Interviewer: The target is a DUF3168 domain-containing protein from Rhizomicrobium.

Target sequence: MTAPSWALQRAIFAALSADAAVTALIGTRIYDGVPAAAPLPYLVLGESEERDASSDTPATRHALRLTIWSRGGGTREVKEIAGAVIAVLHGAALTLSGHRLIDLAFTSAEYGRQSNGTATRAVLRFSAFTEPF

Starting binder: QEFVSYEQVKDLSPEEIKAFFKAAFEKMAEAGMSLAALQQLKKQANQVVQRYGRKKGLSEAEFLSILRFVERLRDKTAAKLSQ

Co-folded model of the target and the binder:
């Protein structure tokens, strides 16, 4: 059985990679491990926390963090990318290997700048519930 | 298109909200609507449940119970629409 965190990560990657609005903004630059000298903008995924949410049946609660790095000079680009990512993922009915996705919900966004002005950042947080098949 | 809204459920009990969603998904299946419409209904239902749960102060277990019920409705409806 695929681990629920990995099944969820793969499904999120597939959904973002297939979306025209996301790919128009960041191309294929969706990373678990960021390559050296990766060009901006890009999205980082893979950071997560999971907790047992079982009651009468097995369930896992996930807290996900997706980070967008974007060019400096303003927050427009990072906010546009964040909007496209949220539109894809919030409430999405994704297919996971070996698990049902019960819910995937956007919970918060934080926008900031690096102090040297070379990049802007968005941290997007999502909550999810999964159960095994 | 709006299939369900918070206003339709705001005064319902947790058992009544489950019955409401069952009827909504059954209507969609009977109408033979597209899988895209089903995905939109599921998304709207989850958003409605999120708001309902906050307003009613549901525990995580109560909240998950309703969300799980909705997902099982979606899965069953998807199977019917694919026949």
């Amino acid at each position: 059985m695929t681990a629920p965190s990995w099944a969820l990560q793969r499904a999120i990657f597939a959904a973002l990679s297939a979306d025209a609005a996301v790919t128009a903004l960041i191309g294929t630059r969706i990373y678990d491990g960021v390559p050296a000298a990766a060009p901006l903008p890009y999205l980082v995924l893979g950071e997560s926390e999971e907790r047992d949410a079982s009651s009468d049946t097995p369930a896992t609660r996930h807290a996900l963090r997706l980070t967008i790095w974007s060019r400096g000079g303003g927050t427009r680009e990072v906010k546009e990318i964040a909007g496209a990512v949220i539109a894809v993922l919030h409430g999405a009915a994704l297919t996971l290997s070996g698990h049902r996705l019960i819910d995937l919900a956007f919970t918060s966004a934080e926008y900031g700048r690096q102090s040297n002005g070379t990049a802007t950042r968005a941290v997007l947080r999502f909550s999810a519930f999964t159960e095994p098949f | 298109q709006e299939f369900v809204s918070y206003e339709q459920v705001k005064d319902l009990s947790p058992e009544e909200i489950k019955a409401f969603f069952k009827a909504a998904f059954e209507k969609m299946a009977e109408a033979g609507m597209s899988l895209a419409a089903l995905q939109q209904l599921k998304k709207q239902a989850n958003q409605v449940v999120q708001r309902y749960g906050r307003k009613k102060g549901l525990s995580e277990a109560e909240f998950l119970s309703i969300l799980r019920f909705v997902e099982r409705l979606r899965d069953k409806t998807a199977a019917k629409l694919s026949q």

Nothing here is measured; all structures and effects on binding are computed predictions.

What does the binder edit K27->R do?

Designer: K27 sits on helix 1 and has no lasting contact with the target. With arginine, predicted binding is essentially unchanged, so the starting design remains the parent, the design on which edits are made. R27 finds no steady partner either, which probably explains the indifference.

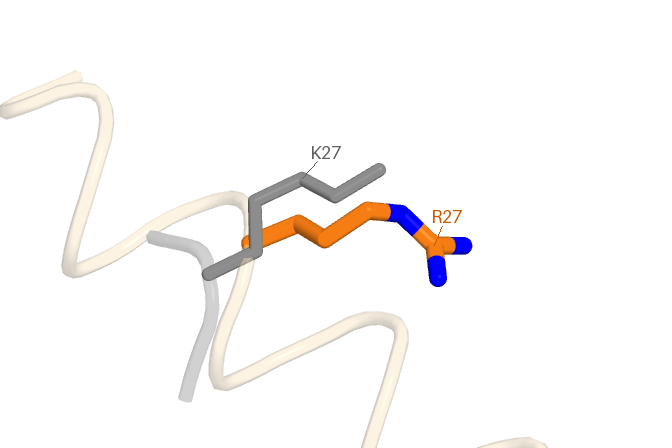
K27->R, with the old side chain gray and the new one orange; target residues are blue in close-ups, but none is near enough to appear here. Each close-up shows one of several predicted models, with close polar atoms joined by dashes; the text goes by what most predictions agree on, which may be fewer bonds.

Interviewer: What about K43->L + Q50->F + E60->S?

Designer: On helix 2, K43 hydrogen-bonds to the backbone of target H90 and rests against target G91, while Q50 hydrogen-bonds to target D103. On helix 3, E60 forms a salt bridge with target R61 and lies against target F129. The variant is predicted to bind far more weakly, and its placement on the target is uncertain. Losing those polar interactions is a plausible cause, but no single edit can be blamed.

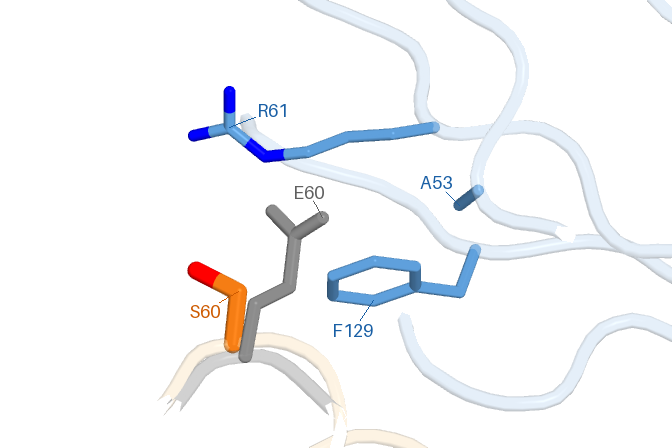
E60->S near target A53, R61 and F129, with the variant laid onto the parent's pose.

Interviewer: And E60->F alone?

Designer: This replaces the glutamate beside target R61 and F129 with an aromatic ring. The modelled interface deteriorates, and no reliable arrangement of the complex emerges. Phenylalanine cannot form a salt bridge, and any packing it offers apparently fails to compensate.

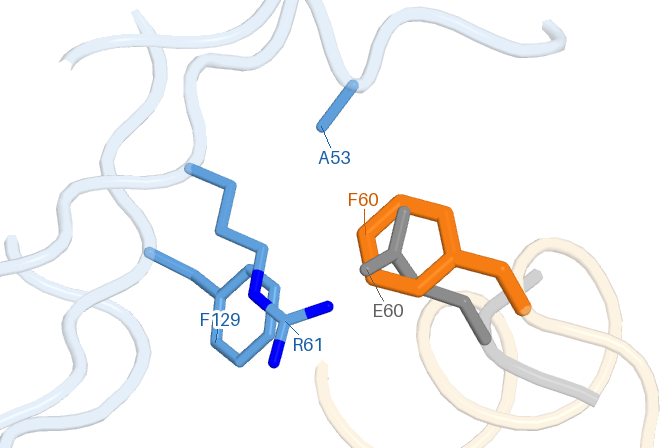
E60->F beside target A53, R61 and F129.

Interviewer: How does K42->F + Q47->K + L67->P fare?

Designer: On helix 2, K42 hydrogen-bonds to the backbone of target I102, and Q47 to target H90. L67, on helix 3, leans on target D103. Predicted binding is much weaker, with no trustworthy pose to inspect. Proline tends to disrupt helices, so it is a suspect, though its effect cannot be separated from the other edits.

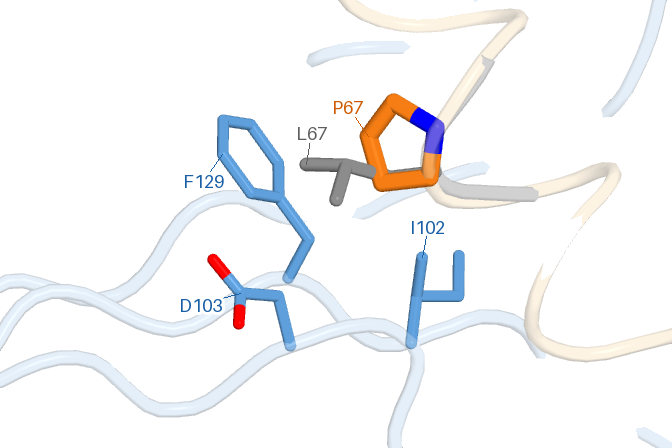
L67->P near target I102, D103 and F129, with the variant superimposed on the parent's pose.

Interviewer: What happens with L64->I?

Designer: L64, on helix 3, sits against target I102 and F129. The variant is predicted to bind more tightly and becomes the parent. I64 keeps only the contact with target F129, but helix 2 changes partners: K43 gains a hydrogen bond to the target backbone at A87, N46 to the backbone at G91, and Q50 to target H90. The links from N46 to target D103, Q47 to target H90 and R72 to target E131 disappear. Isoleucine branches closer to the backbone and may seat the helices a little differently.

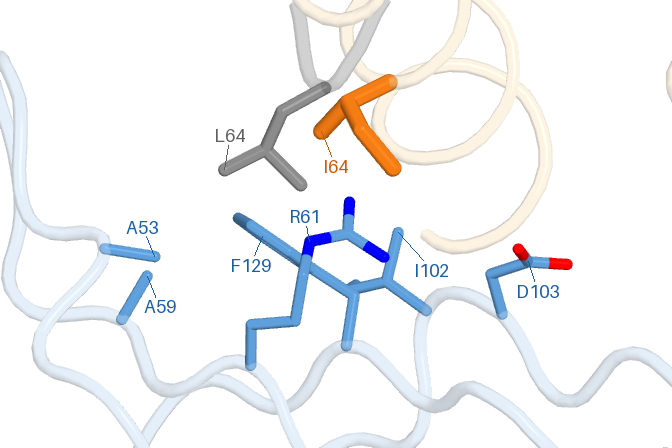
L64->I among target A53, A59, R61, I102, D103 and F129.

Interviewer: What comes of K42->E + R68->K + D75->K?

Designer: In this parent, K42 touches target A93. On helix 3, R68 lies against target E131 in a salt bridge, and D75 pairs with target R100. The modelled interface deteriorates sharply, leaving the binder's position unclear. Lysine at 75 might repel target R100, but with two charge reversals and a lost arginine together, the cause stays open.

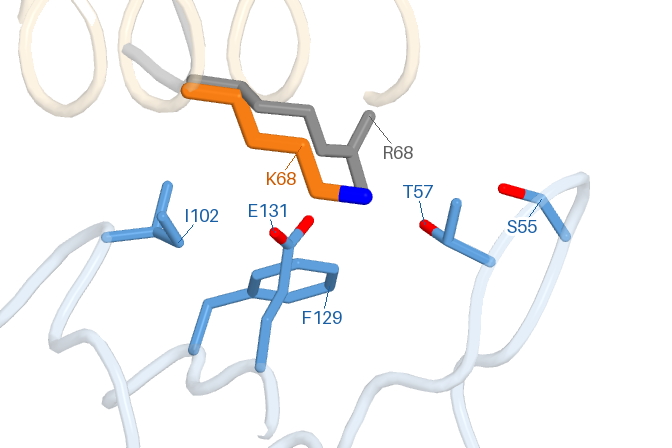
R68->K near target S55, T57, I102, F129 and E131, with the variant laid onto the parent's pose.

Interviewer: What does Q50->H do?

Designer: Q50 now hydrogen-bonds to the target's H90, D103 and L104 backbone. With histidine, the binder is predicted to bind far more tightly, and the edit is carried forward. H50 keeps only the bond to target D103, but also packs against that residue. N46 regains its bond to target D103, and R68 reaches the backbone of target P58. Meanwhile the recently gained backbone bonds of K43 and N46 go, D75 loses its salt bridge, and R72 approaches the like-charged target R100. The likely benefit is a ring that supplies packing and hydrogen bonding together.

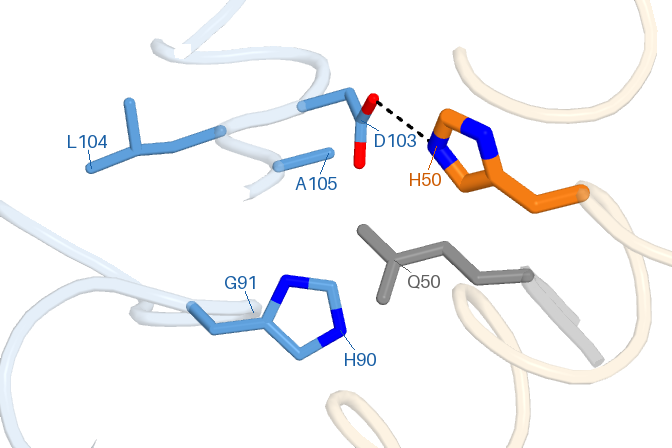
Q50->H with target H90, G91, D103, L104 and A105.

Interviewer: And the charge reversal E60->R?

Designer: Here E60 pairs with target R51 and still touches target F129. Much weaker binding is predicted. R60 ends up near the positive charge of target R61, and the binder shifts, separating N46 from target D103, F63 from target F129, and R68 from target P58. Together with the phenylalanine variant, this suggests that the target's arginines favor an acidic partner.

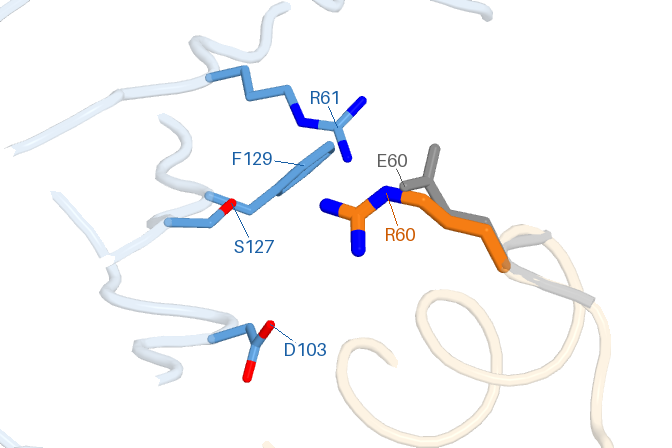
E60->R near target R61, D103, S127 and F129, with the parent laid onto the new pose.

Interviewer: How about H50->N?

Designer: H50 both hydrogen-bonds to target D103 and rests against it. With asparagine, the modelled interface deteriorates greatly. The hydrogen bond survives, but the packing does not. Further away, R72 loses a salt bridge to target E131, present again in this parent, and moves away from target R100, while R74 leaves target A93. Glutamine and asparagine both bond to target D103 yet fall well short of histidine, so the ring's shape probably matters.

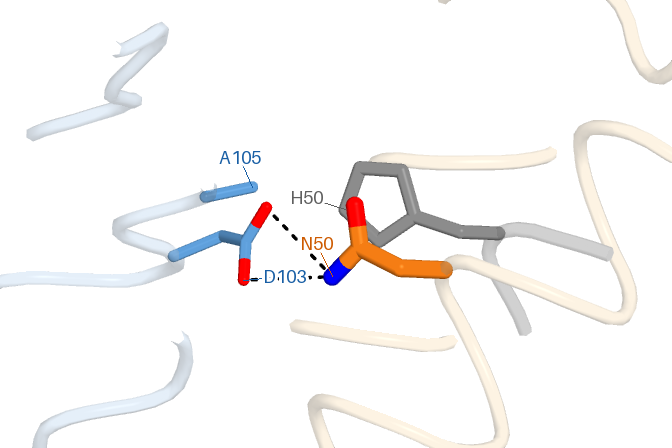
H50->N beside target D103 and A105.

Interviewer: What is the effect of R74->F?

Designer: R74, on helix 3, lies against target A93. This variant is predicted to bind much more weakly. F74 makes no lasting contact, and E71 comes off target I102. Both E71 and D75 gain salt bridges to target R100, and N46 bonds to the backbone of target I102, but these gains seem not to make up for the lost packing.

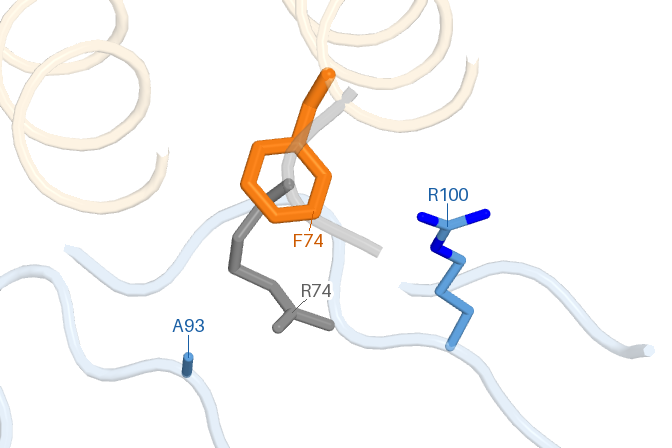
R74->F with target A93 and R100.

Interviewer: What about Q47->D?

Designer: In the current parent, Q47 again hydrogen-bonds to target H90. The modelled interface improves, making this variant the new parent. D47 bonds to the same histidine, so the contacts alone don't explain the gain. A shorter, charged side chain may simply be a better acceptor there.

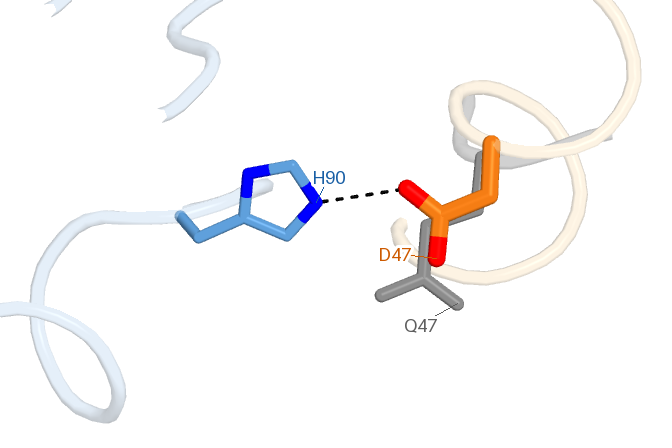
Q47->D next to target H90.

Interviewer: What if I64->L restores the original residue?

Designer: I64 now nestles against target A59 and F129. Predicted binding stays about level, and the parent keeps isoleucine. L64 touches target I102 and F129, while R68 stops packing against target E131. Isoleucine's earlier advantage therefore seems to depend on the surrounding sequence; with H50 and D47 present, either residue serves.

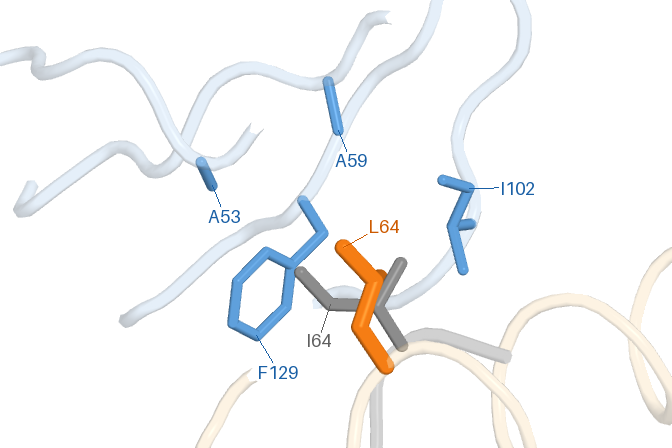
I64->L among target A53, A59, I102 and F129.

Interviewer: How does L67->H turn out?

Designer: L67 rests on target D103, the residue that H50 also engages. Histidine here is predicted to weaken binding greatly. H67 touches target I102 and D103 without forming a hydrogen bond, and E71 loses its contact with target I102. Partly burying a polar ring without a bonding partner may be the cost.

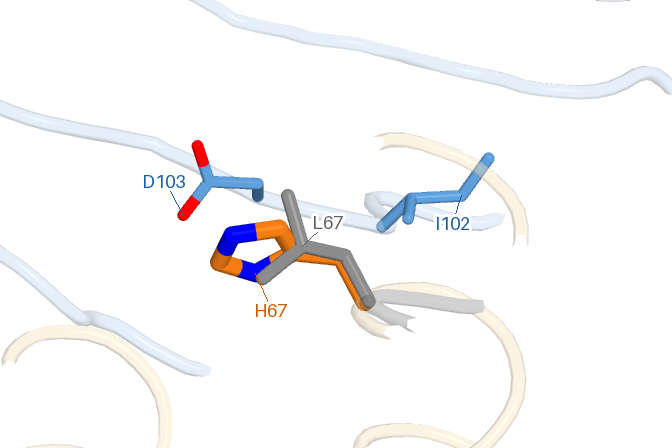
L67->H beside target I102 and D103.

Interviewer: And Q39->N + E62->V + D75->E?

Designer: Q39, on helix 2, only grazes target G91, A92 and A93. Neither E62 nor D75, on helix 3, holds a steady contact in this parent. The variant is predicted to bind more tightly, and all three edits pass into the parent. N39 just brushes target A93, and V62 has no regular partner. E75 lies against target R100 and forms a salt bridge with it. Glutamate's extra reach is an appealing explanation, but no variant isolates it.

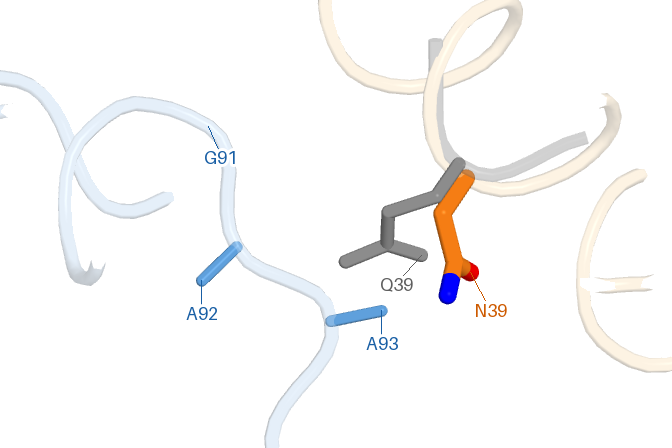
Q39->N near target G91, A92 and A93.

Interviewer: What does R74->I give?

Designer: R74 still contacts target A93. On replacing it, the modelled interface deteriorates severely. I74 has no stable contact and E71 again leaves target I102, although K42 now touches target A93 and E60 gains a salt bridge to target R61. Phenylalanine and isoleucine share the same losses, suggesting that this position needs arginine's length or charge.

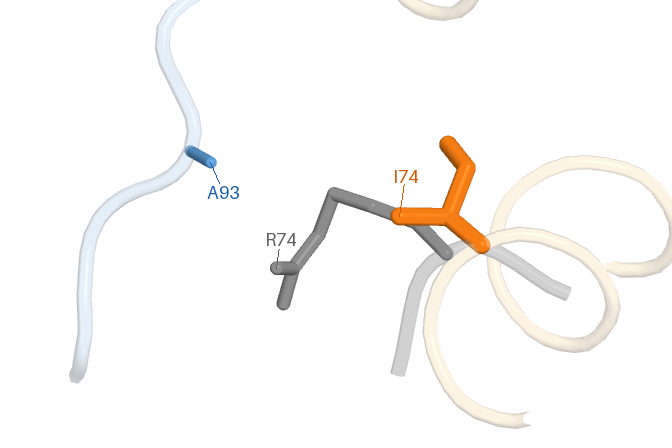
R74->I with target A93.

Interviewer: How about L67->I?

Designer: In this parent, L67 sits against target D103 and F129. The isoleucine variant is predicted to bind more weakly. I67 keeps those contacts and adds target I102, which R68 stops touching. N46 gains a bond to the backbone of target I102, and H50 meets target A105. These changes don't readily explain the decline; perhaps isoleucine's branching fits this spot less well.

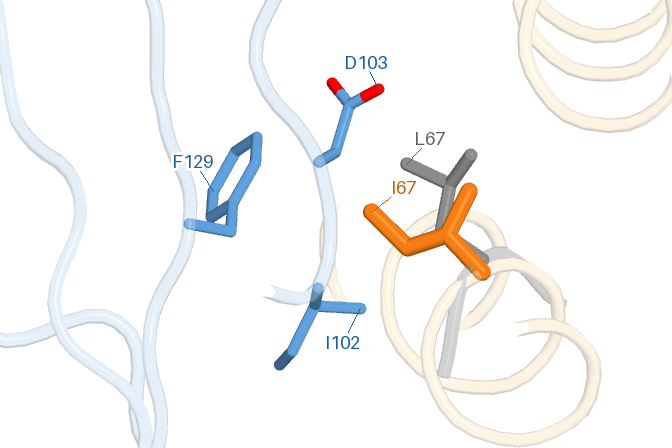
L67->I against target I102, D103 and F129.

Interviewer: And L67->R?

Designer: This puts a positive charge where leucine meets target D103 and F129. The prediction is for far weaker binding. R67 does form a salt bridge with target D103 and a hydrogen bond to the backbone of target I102, packing against both. However, N46 loses its bond to target D103, and D47 its bond to target H90. K43 trades its contact with target G91 for backbone bonds to target A87 and H90, and K42 meets target A93. Arginine probably wins its own contacts at the expense of helix 2's existing network.

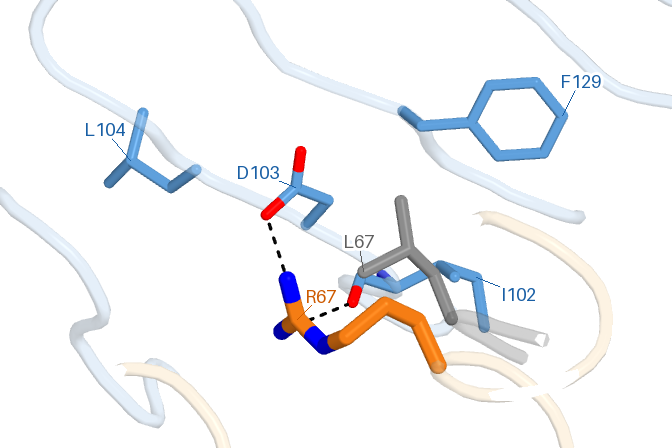
L67->R with target I102, D103, L104 and F129.

Interviewer: Which design comes out best overall?

Designer: The one carrying Q39->N + Q47->D + Q50->H + E62->V + L64->I + D75->E. It is predicted to bind far more tightly than the starting binder, and its interface is modelled with confidence.

Final binder: QEFVSYEQVKDLSPEEIKAFFKAAFEKMAEAGMSLAALNQLKKQANDVVHRYGRKKGLSEAVFISILRFVERLREKTAAKLSQ

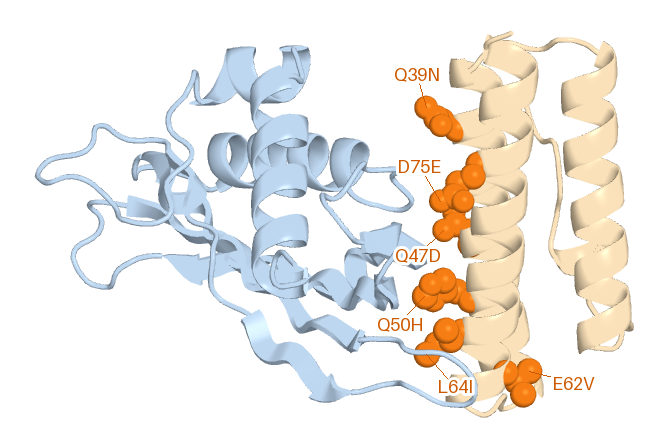
The whole final complex, with the target pale blue, the binder pale orange and side chains that differ from the start shown as orange spheres.

Interviewer: So what does this target want from a binder?

Designer: The predictions favor two helices covering the target's strand residues I102, D103 and F129 and the nearby loops. Helix 2 supplies polar partners: histidine at 50 and asparagine at 46 for target D103, and aspartate at 47 for target H90, with K43 resting on target H90 and G91.

Helix 3 supplies a hydrophobic patch around target F129, made of F63, isoleucine or leucine at 64, and leucine at 67. Charged residues flank it. E60 faces target R51, R68 and R72 pair with target E131, and E75 pairs with target R100, though its individual benefit is uncertain. Long charged side chains also provide packing, with E71 on target I102 and R74 on target A93.

The predictions argue against phenylalanine or arginine at 60, an amide in place of histidine at 50, hydrophobic replacements at 74, and histidine, arginine or even isoleucine at 67. They also caution against adding a salt bridge at the cost of the packing and hydrogen bonds already in place.